# Mutating a nanobody against a Parapedobacter response regulator

The target is a response regulator receiver domain-containing protein from Parapedobacter.

Target sequence: MNILIIEDEQLAVYMVSQQLRRLKPNAQIIGIKDSVASSVEWLTEHAAAPDLIIMDIGLADGQSFDIFDQTSVKCPVIFLTSHEEYALKAFALKNSLGYLLKPVKKEELEAALAKFDHMMEFFKYRQDVIV

Starting nanobody, numbered sequentially along the chain: QVQLVESGGGLVQAGGSLRLSCAASGSIFSIYWMGWYRQAPGKQRELVAVILSSGITIYADSVEGRSTISSDNAKNTVYLQLSSLKPEDTAVYYCNADVTLASDPDYVYDYWGQGTQVTVSS

Predicted structure:
């Protein structure tokens, strides 16, 4: 499972990375981006590379919601936030699996990853049946 | 490709000290973080200490106050000084680094060393 992390605070990146690897030992953190601009550039060239994006809402150059207006996001997204007021906007996005309040609790991240697993199993069964 | 080589392990008496070294070589790279994990027989691999490229250091509770992680960027080497060693510190100590390569700067790569045995006798 290939994961892109979009977060501008390096300690938060490290902590989330360790939680992800503990919960998903075969996961690869394939990219780390710290801004809307760098994320748009990366996703424009590598749109199909990640299976999951962990995305902080507040970035140095704006809100990560702006990424969706500037490039294609083709995989599920788990949002991170320090503020509850973004929940409705995060929920309205088609790719959203949910949002987590920082500091990220292991149990909440595990629950969000379980939703991802369930969704991926559902799509696999649908493809196998539709031939 | 990057290789990580650990050194400085061995047998030490309880209360003693040890300095582990991890030298990185190979492709040109930039570090996100570099540090040390350990695995005792029958246990999961656990964090010991990590240094982030910002200079922030993180220590496991079990070694806080008796360990120091440091880096020598000129030698691409990270050091772990352990003191007041206890029998429960007995484990294989692994170096880990997450980096970006100059040849592939859009991607993150995770590297592990082969490990060095630390044995603390009572």
């Amino acid at each position: 499972m290939n994961i892109l992390i979009i977060e501008d605070e390096q300690l938060a990146v490290y902590m989330v990375s360790q939680q992800l690897r503990r919960l998903k030992p075969n996961a690869q953190i394939i990219g780390i981006k710290d801004s809307v601009a760098s994320s748009v550039e990366w996703l424009t060239e590598h749109a199909a590379a990640p299976d999951l994006i962990i995305m902080d809402i507040g970035l140095a150059d704006g809100q990560s919601f702006d990424i969706f207006d500037q490039t294609s996001v083709k995989c599920p997204v788990i949002f991170l936030t320090s503020h509850e007021e973004y929940a409705l906007k995060a929920f309205a996005l088609k790719n959203s699996l949910g949002y987590l309040l920082k500091p990220v609790k292991k149990e909440e991240l595990e629950a969000a990853l379980a939703k991802f697993d369930h969704m991926m199993e559902f799509f696999k069964y649908r493809q196998d049946v539709i031939v | 490709q990057v290789q990580l080589v650990e050194s400085g392990g061995g047998l030490v008496q309880a209360g003693g000290s040890l300095r582990l070294s991890c030298a990185a070589s190979g492709s040109i790279f930039s570090i996100y973080w570099m540090g040390w994990y350990r695995q005792a027989p029958g246990k999961q691999r656990e964090l010991v200490a990590v240094i982030l490229s910002s200079g922030i250091t993180i220590y496991a509770d079990s070694v806080e106050g008796r360990s120091t992680i440091s880096s020598d960027n000129a030698k691409n080497t990270v050091y772990l000084q352990l003191s007041s060693l206890k029998p429960e510190d007995t484990a294989v100590y692994y170096c880990n680094a997450d980096v970006t390569l100059a040849s592939d700067p859009d991607y993150v790569y995770d590297y592990w060393g082969q490990g060095t045995q630390v044995t603390v006798s009572s």

All structures and binding outcomes here are computed predictions, not measurements.

## 1. L52W and I58G

In the binder's CDR2, Leu52 lies against target Gln10, Leu11 and Tyr14, and Ile58 against Leu11 and Tyr14. Variant L52W/I58G behaves in the model as a severely compromised binder, so the starting sequence remains the working design. No reliable bound arrangement emerges. Added bulk at 52 or lost packing at 58 could be responsible.

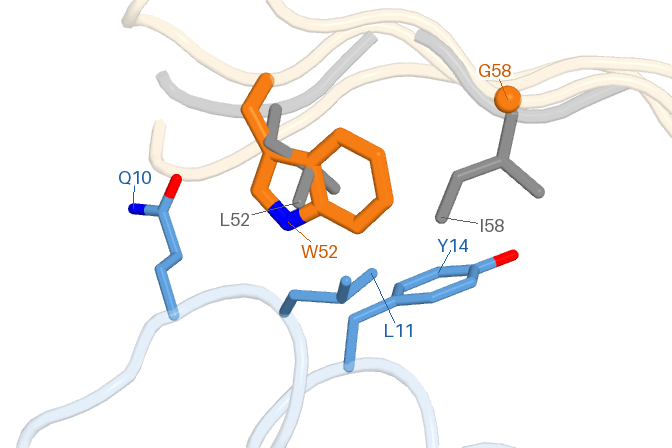
L52W and I58G overlaid on the earlier pose near target Gln10, Leu11 and Tyr14, with old side chains gray, new ones orange and target residues blue. Each close-up shows one of several predicted models, with close polar atoms joined by dashes; some don't hold up in repeat predictions, and the text doesn't count them.

## 2. V108S

Val108 in CDR3 forms a backbone-to-backbone hydrogen bond with target Ile30 and rests along the strand from Ile30 to Ile32. V108S makes predicted binding weaker and is dropped. Serine keeps that bond and adds one to the target's Ile29 backbone, but gives up the packing, which is the likely cost. Elsewhere, binder Leu52 loses target Leu11, and binder Asp98 loses its salt bridge to target Arg21.

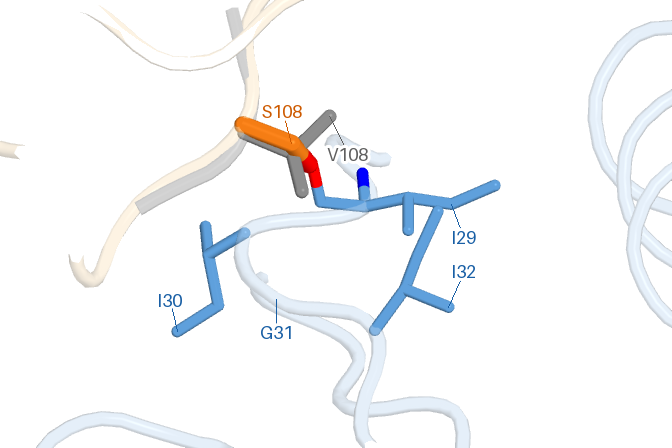
V108S beside target Ile29, Ile30, Gly31 and Ile32.

## 3. W33P

Trp33 in CDR1 covers target Val13, Tyr14, Ser17 and Ile32. In silico, the W33P variant's affinity declines sharply relative to the working design, and Trp33 stays. The complex cannot be placed with confidence. Proline probably cannot replace the broad indole surface, and may also distort the backbone.

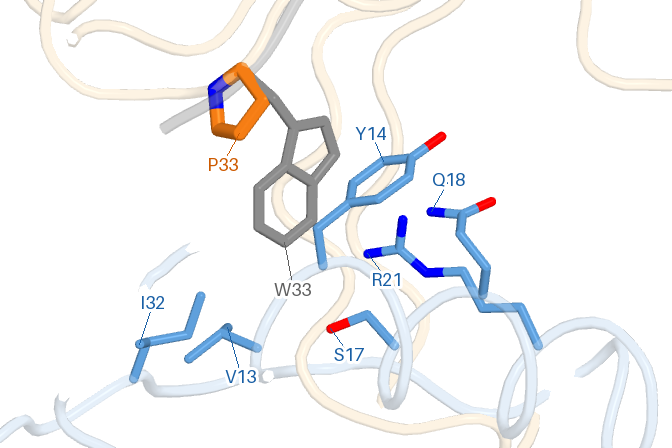
W33P overlaid on the earlier pose, with target Val13, Tyr14, Ser17 and Ile32.

## 4. Y32W and D98Y

Tyr32 in CDR1 touches target Ile32, while Asp98 in CDR3 pairs with target Arg21. The Y32W/D98Y variant is predicted to bind more tightly than the working design, and both mutations are carried forward.

Trp32 reaches target Gln10 as well as Ile32, and Tyr98 trades the salt bridge for contact with target Ile29. Target Arg21 now meets the binder's framework, hydrogen bonding with Tyr37 and leaning on Trp112. Binder Trp33 and Asp106 lose their packing with target Ile32 and His46, respectively. The added aromatic contact may outweigh these losses, but neither mutation can be credited alone.

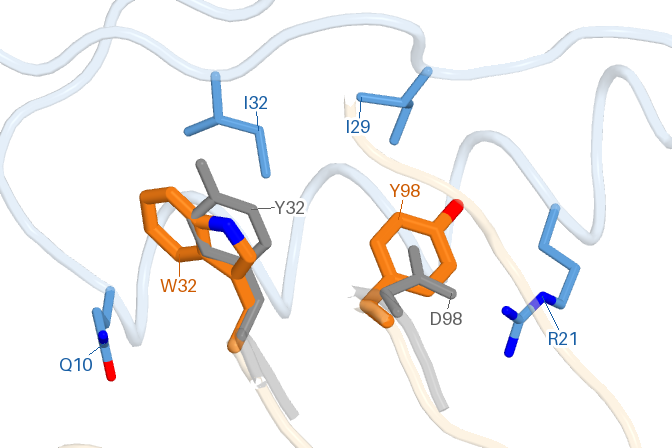
Y32W and D98Y with target Gln10, Arg21, Ile29 and Ile32.

## 5. N96Q

Asn96 in CDR3 only grazes target Arg21. With N96Q, binding to the target drops, per model, so the mutation is set aside. Glutamine still hardly meets the arginine, while binder Tyr37 loses its hydrogen bond to target Tyr14 and binder Trp112 loses contact with Arg21. The longer amide seems to disturb its neighbours without adding anything.

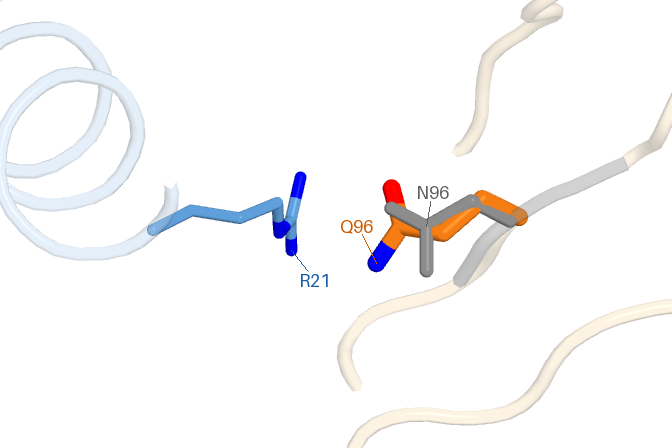
N96Q near target Arg21.

## 6. V108T

Binder Val108 now sits against target Gly31 and Ile32, with its backbone bonded to Ile30. For V108T, predicted binding is about steady, and the working design keeps valine. Threonine retains the backbone bond and Gly31 contact, and adds hydrogen bonds to the target backbone from Ile29 to Gly31. Since serine also offers a hydroxyl yet fares worse, the branched shape shared by valine and threonine is probably what matters.

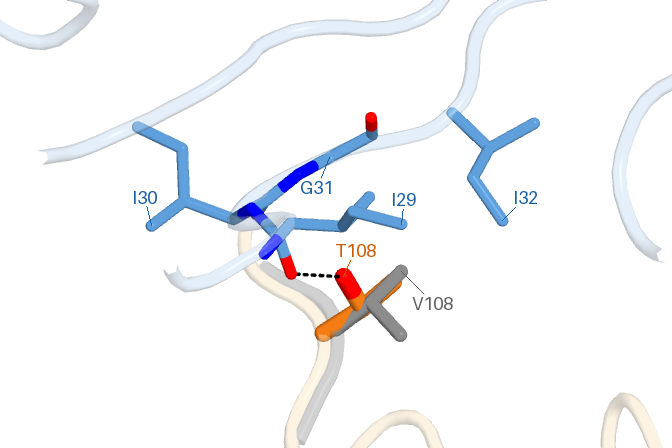
V108T along target Ile29, Ile30, Gly31 and Ile32.

## 7. L52F

Leu52 in CDR2 contacts target Gln10 and Tyr14. Variant L52F is modelled as a much poorer binder and is discarded. Phenylalanine touches the same target residues plus Leu11, so the contacts do not explain the decline. A rigid aromatic ring may fit badly against this helix, which would agree with the variant containing L52W.

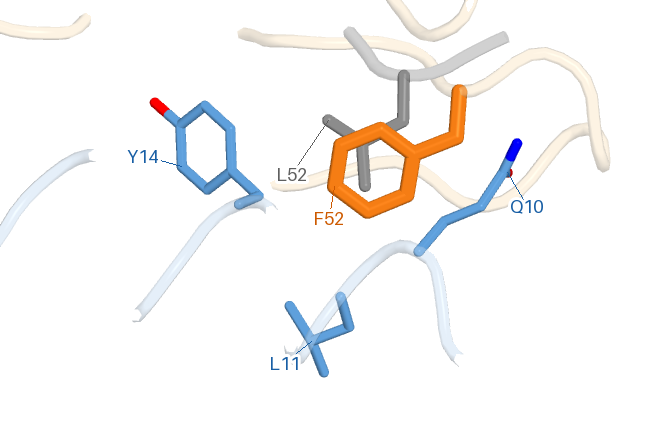
L52F with target Gln10, Leu11 and Tyr14.

## 8. W33K

Binder Trp33 lies across Val13, Tyr14 and Ser17 on the target helix. W33K makes computed binding far weaker, leaving the working design unchanged. The prediction yields no dependable placement. As flexible lysine and rigid proline both fare badly, loss of the large aromatic face is the simplest shared explanation.

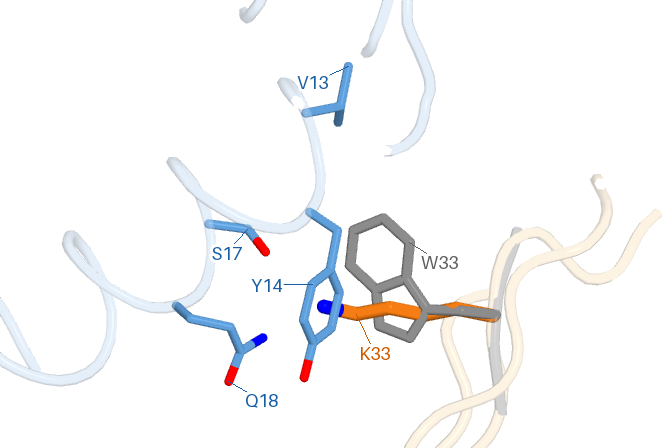
W33K overlaid on the earlier pose, with target Val13, Tyr14, Ser17 and Gln18.

## 9. Y107F

Tyr107 in CDR3 nestles among target Ile30, Trp42 and His46, and hydrogen bonds to His46. In silico, the Y107F variant's affinity improves, and it becomes the working design. Phenylalanine keeps the packing without the hydrogen bond. The hydroxyl may cost more to strip of water in this largely nonpolar patch than its bond repays.

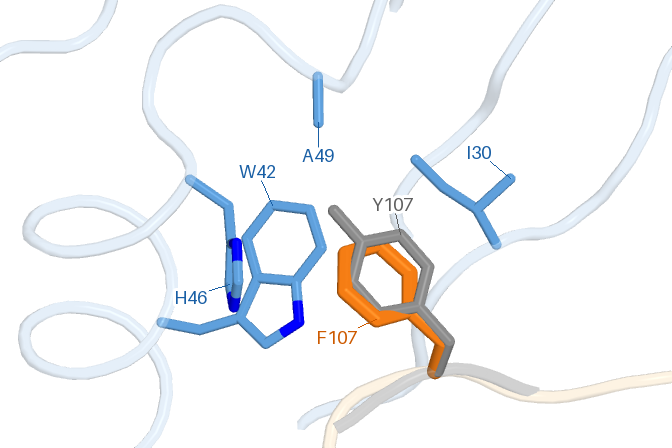
Y107F among target Ile30, Trp42, His46 and Ala49.

## 10. N96E

Binder Asn96 still makes only marginal contact with target Arg21. Taken alone, N96E is expected to tighten binding, and it joins the working design. Glu96 forms a salt bridge with the arginine. Glutamine has nearly the same size but lowers predicted binding, which points to the negative charge as the useful feature.

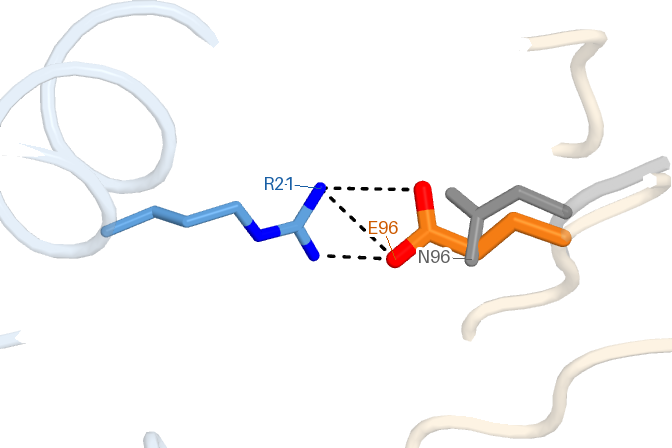
N96E near target Arg21.

## 11. F107A

Binder Phe107 fits against target Ile30, Trp42 and His46. With F107A, binding drops steeply, per model, and phenylalanine is retained. Alanine reaches only Ile30. Binder Asp106 loses its hydrogen bonds to target Trp42 and His46 and pairs with Lys33 instead, while the backbone of binder Val108 shifts from target Ile30 to Gln28 and Ile29. The ring appears to hold the loop in register.

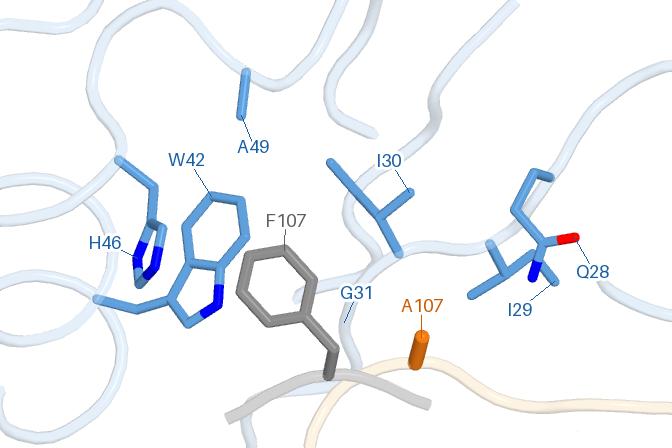
F107A with target Gln28 through Gly31, Trp42, His46 and Ala49.

## 12. D110Y

Asp110 in CDR3 forms a salt bridge with target Arg21. For D110Y, predicted binding is lower, so aspartate stays. Tyr110 merely brushes target Gln28, although binder Tyr98 gains a hydrogen bond to Arg21. The cost may come from the lost charge, from a bulky ring with little to rest on, or from both.

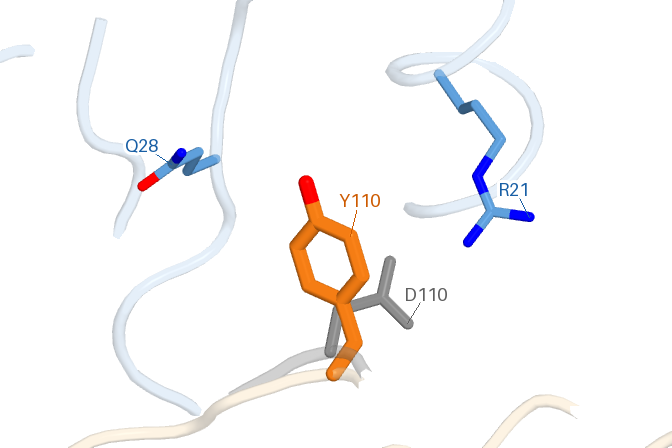
D110Y with target Arg21 and Gln28.

## 13. Y98L

Tyr98 in CDR3 leans on target Ile29. Variant Y98L behaves in the model as an improved binder and becomes the working design. Leu98 only skims target Ile32, so its own contacts do not explain the gain. Binder Val108 picks up target Ile29, and binder Asp106 moves its packing from target Trp42 to His46. A smaller side chain than tyrosine may let CDR3 settle better.

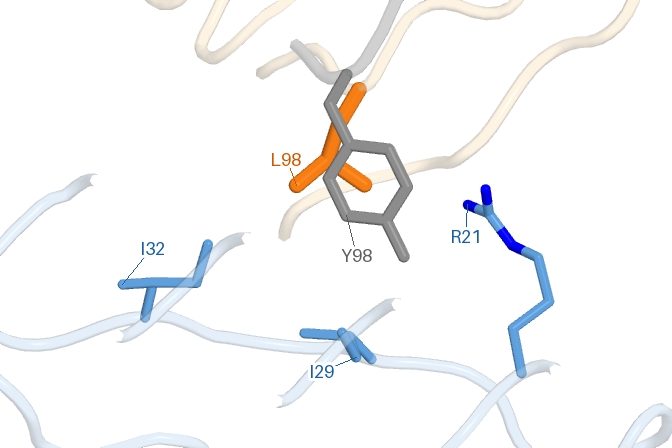
Y98L with target Arg21, Ile29 and Ile32.

## 14. S53L and D110N

Ser53 in CDR2 hydrogen bonds to target Gln10, and Asp110 in CDR3 pairs with target Arg21. Together, S53L and D110N make predicted binding little different, and neither is adopted. Both interactions fade to glancing contacts, and binder Trp33 loses target Val13. Neither polar interaction seems essential, though the mutations could offset each other. This suggests that bulk contributes to the D110Y result.

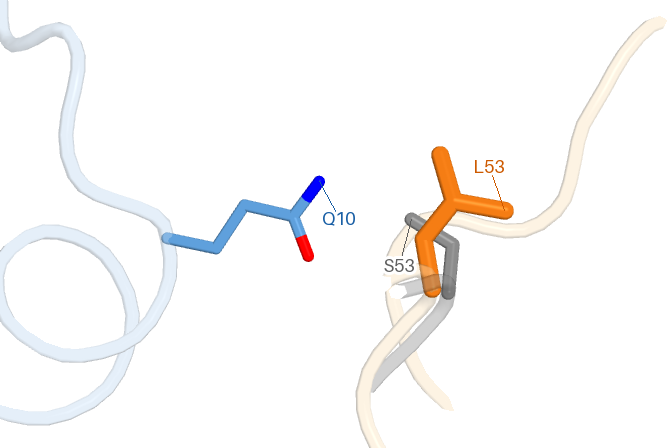
S53L beside target Gln10.

## 15. D106H

Asp106 in CDR3 bonds through its backbone to target Trp42, and both touches and hydrogen bonds to His46. In silico, the D106H variant's affinity is on par with the working design, which keeps aspartate. Histidine preserves the backbone bond and the packing but not the hydrogen bond to His46, so that bond probably contributes little.

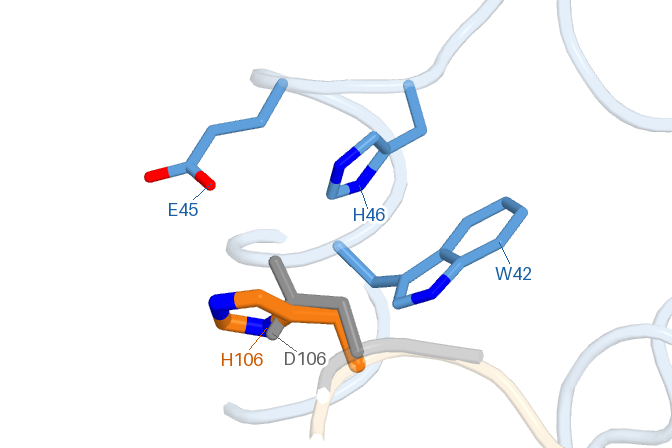
D106H with target Trp42, Glu45 and His46.

## Final design

The best design is variant 13, which carries Y32W, N96E, D98L and Y107F relative to the start and is predicted to bind far better.

Final sequence: QVQLVESGGGLVQAGGSLRLSCAASGSIFSIWWMGWYRQAPGKQRELVAVILSSGITIYADSVEGRSTISSDNAKNTVYLQLSSLKPEDTAVYYCEALVTLASDPDFVYDYWGQGTQVTVSS

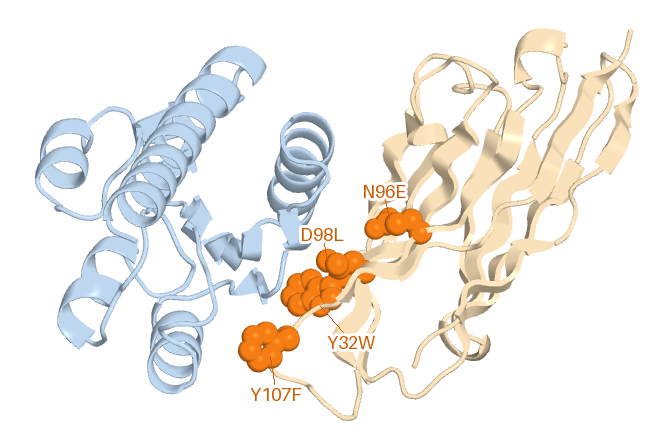
The whole final complex, with the target pale blue, the binder pale orange and side chains that differ from the start as orange spheres.

## What this target wants from a binder

On the target helix around Tyr14, the predictions favor a broad tryptophan at binder position 33 and leucine rather than an aromatic ring at 52. Binder Val50 and Ile58 add packing there, and Tyr37 hydrogen bonds to target Tyr14, Gln18 and Arg21. Binder Trp32 rests on target Ile32, though its benefit is never isolated.

At target Arg21, they favor glutamate at binder position 96 over a neutral amide, with binder Asp110 and Trp112 also in contact.

Along the target's Ile29 to Ile32 strand and the neighbouring Trp42 and His46, they favor phenylalanine at binder position 107 and a branched valine or threonine at 108, whose backbone pairs with the strand. Leucine is preferred to tyrosine at 98, while 106 and perhaps 53 are more tolerant.

The predictions argue against replacing the binder's Trp33, removing the ring at 107, shrinking 108 to serine, or placing aromatic bulk at 52 or 110. In the CDR3 loop, well-fitted packing appears to count for more than extra side-chain hydrogen bonds.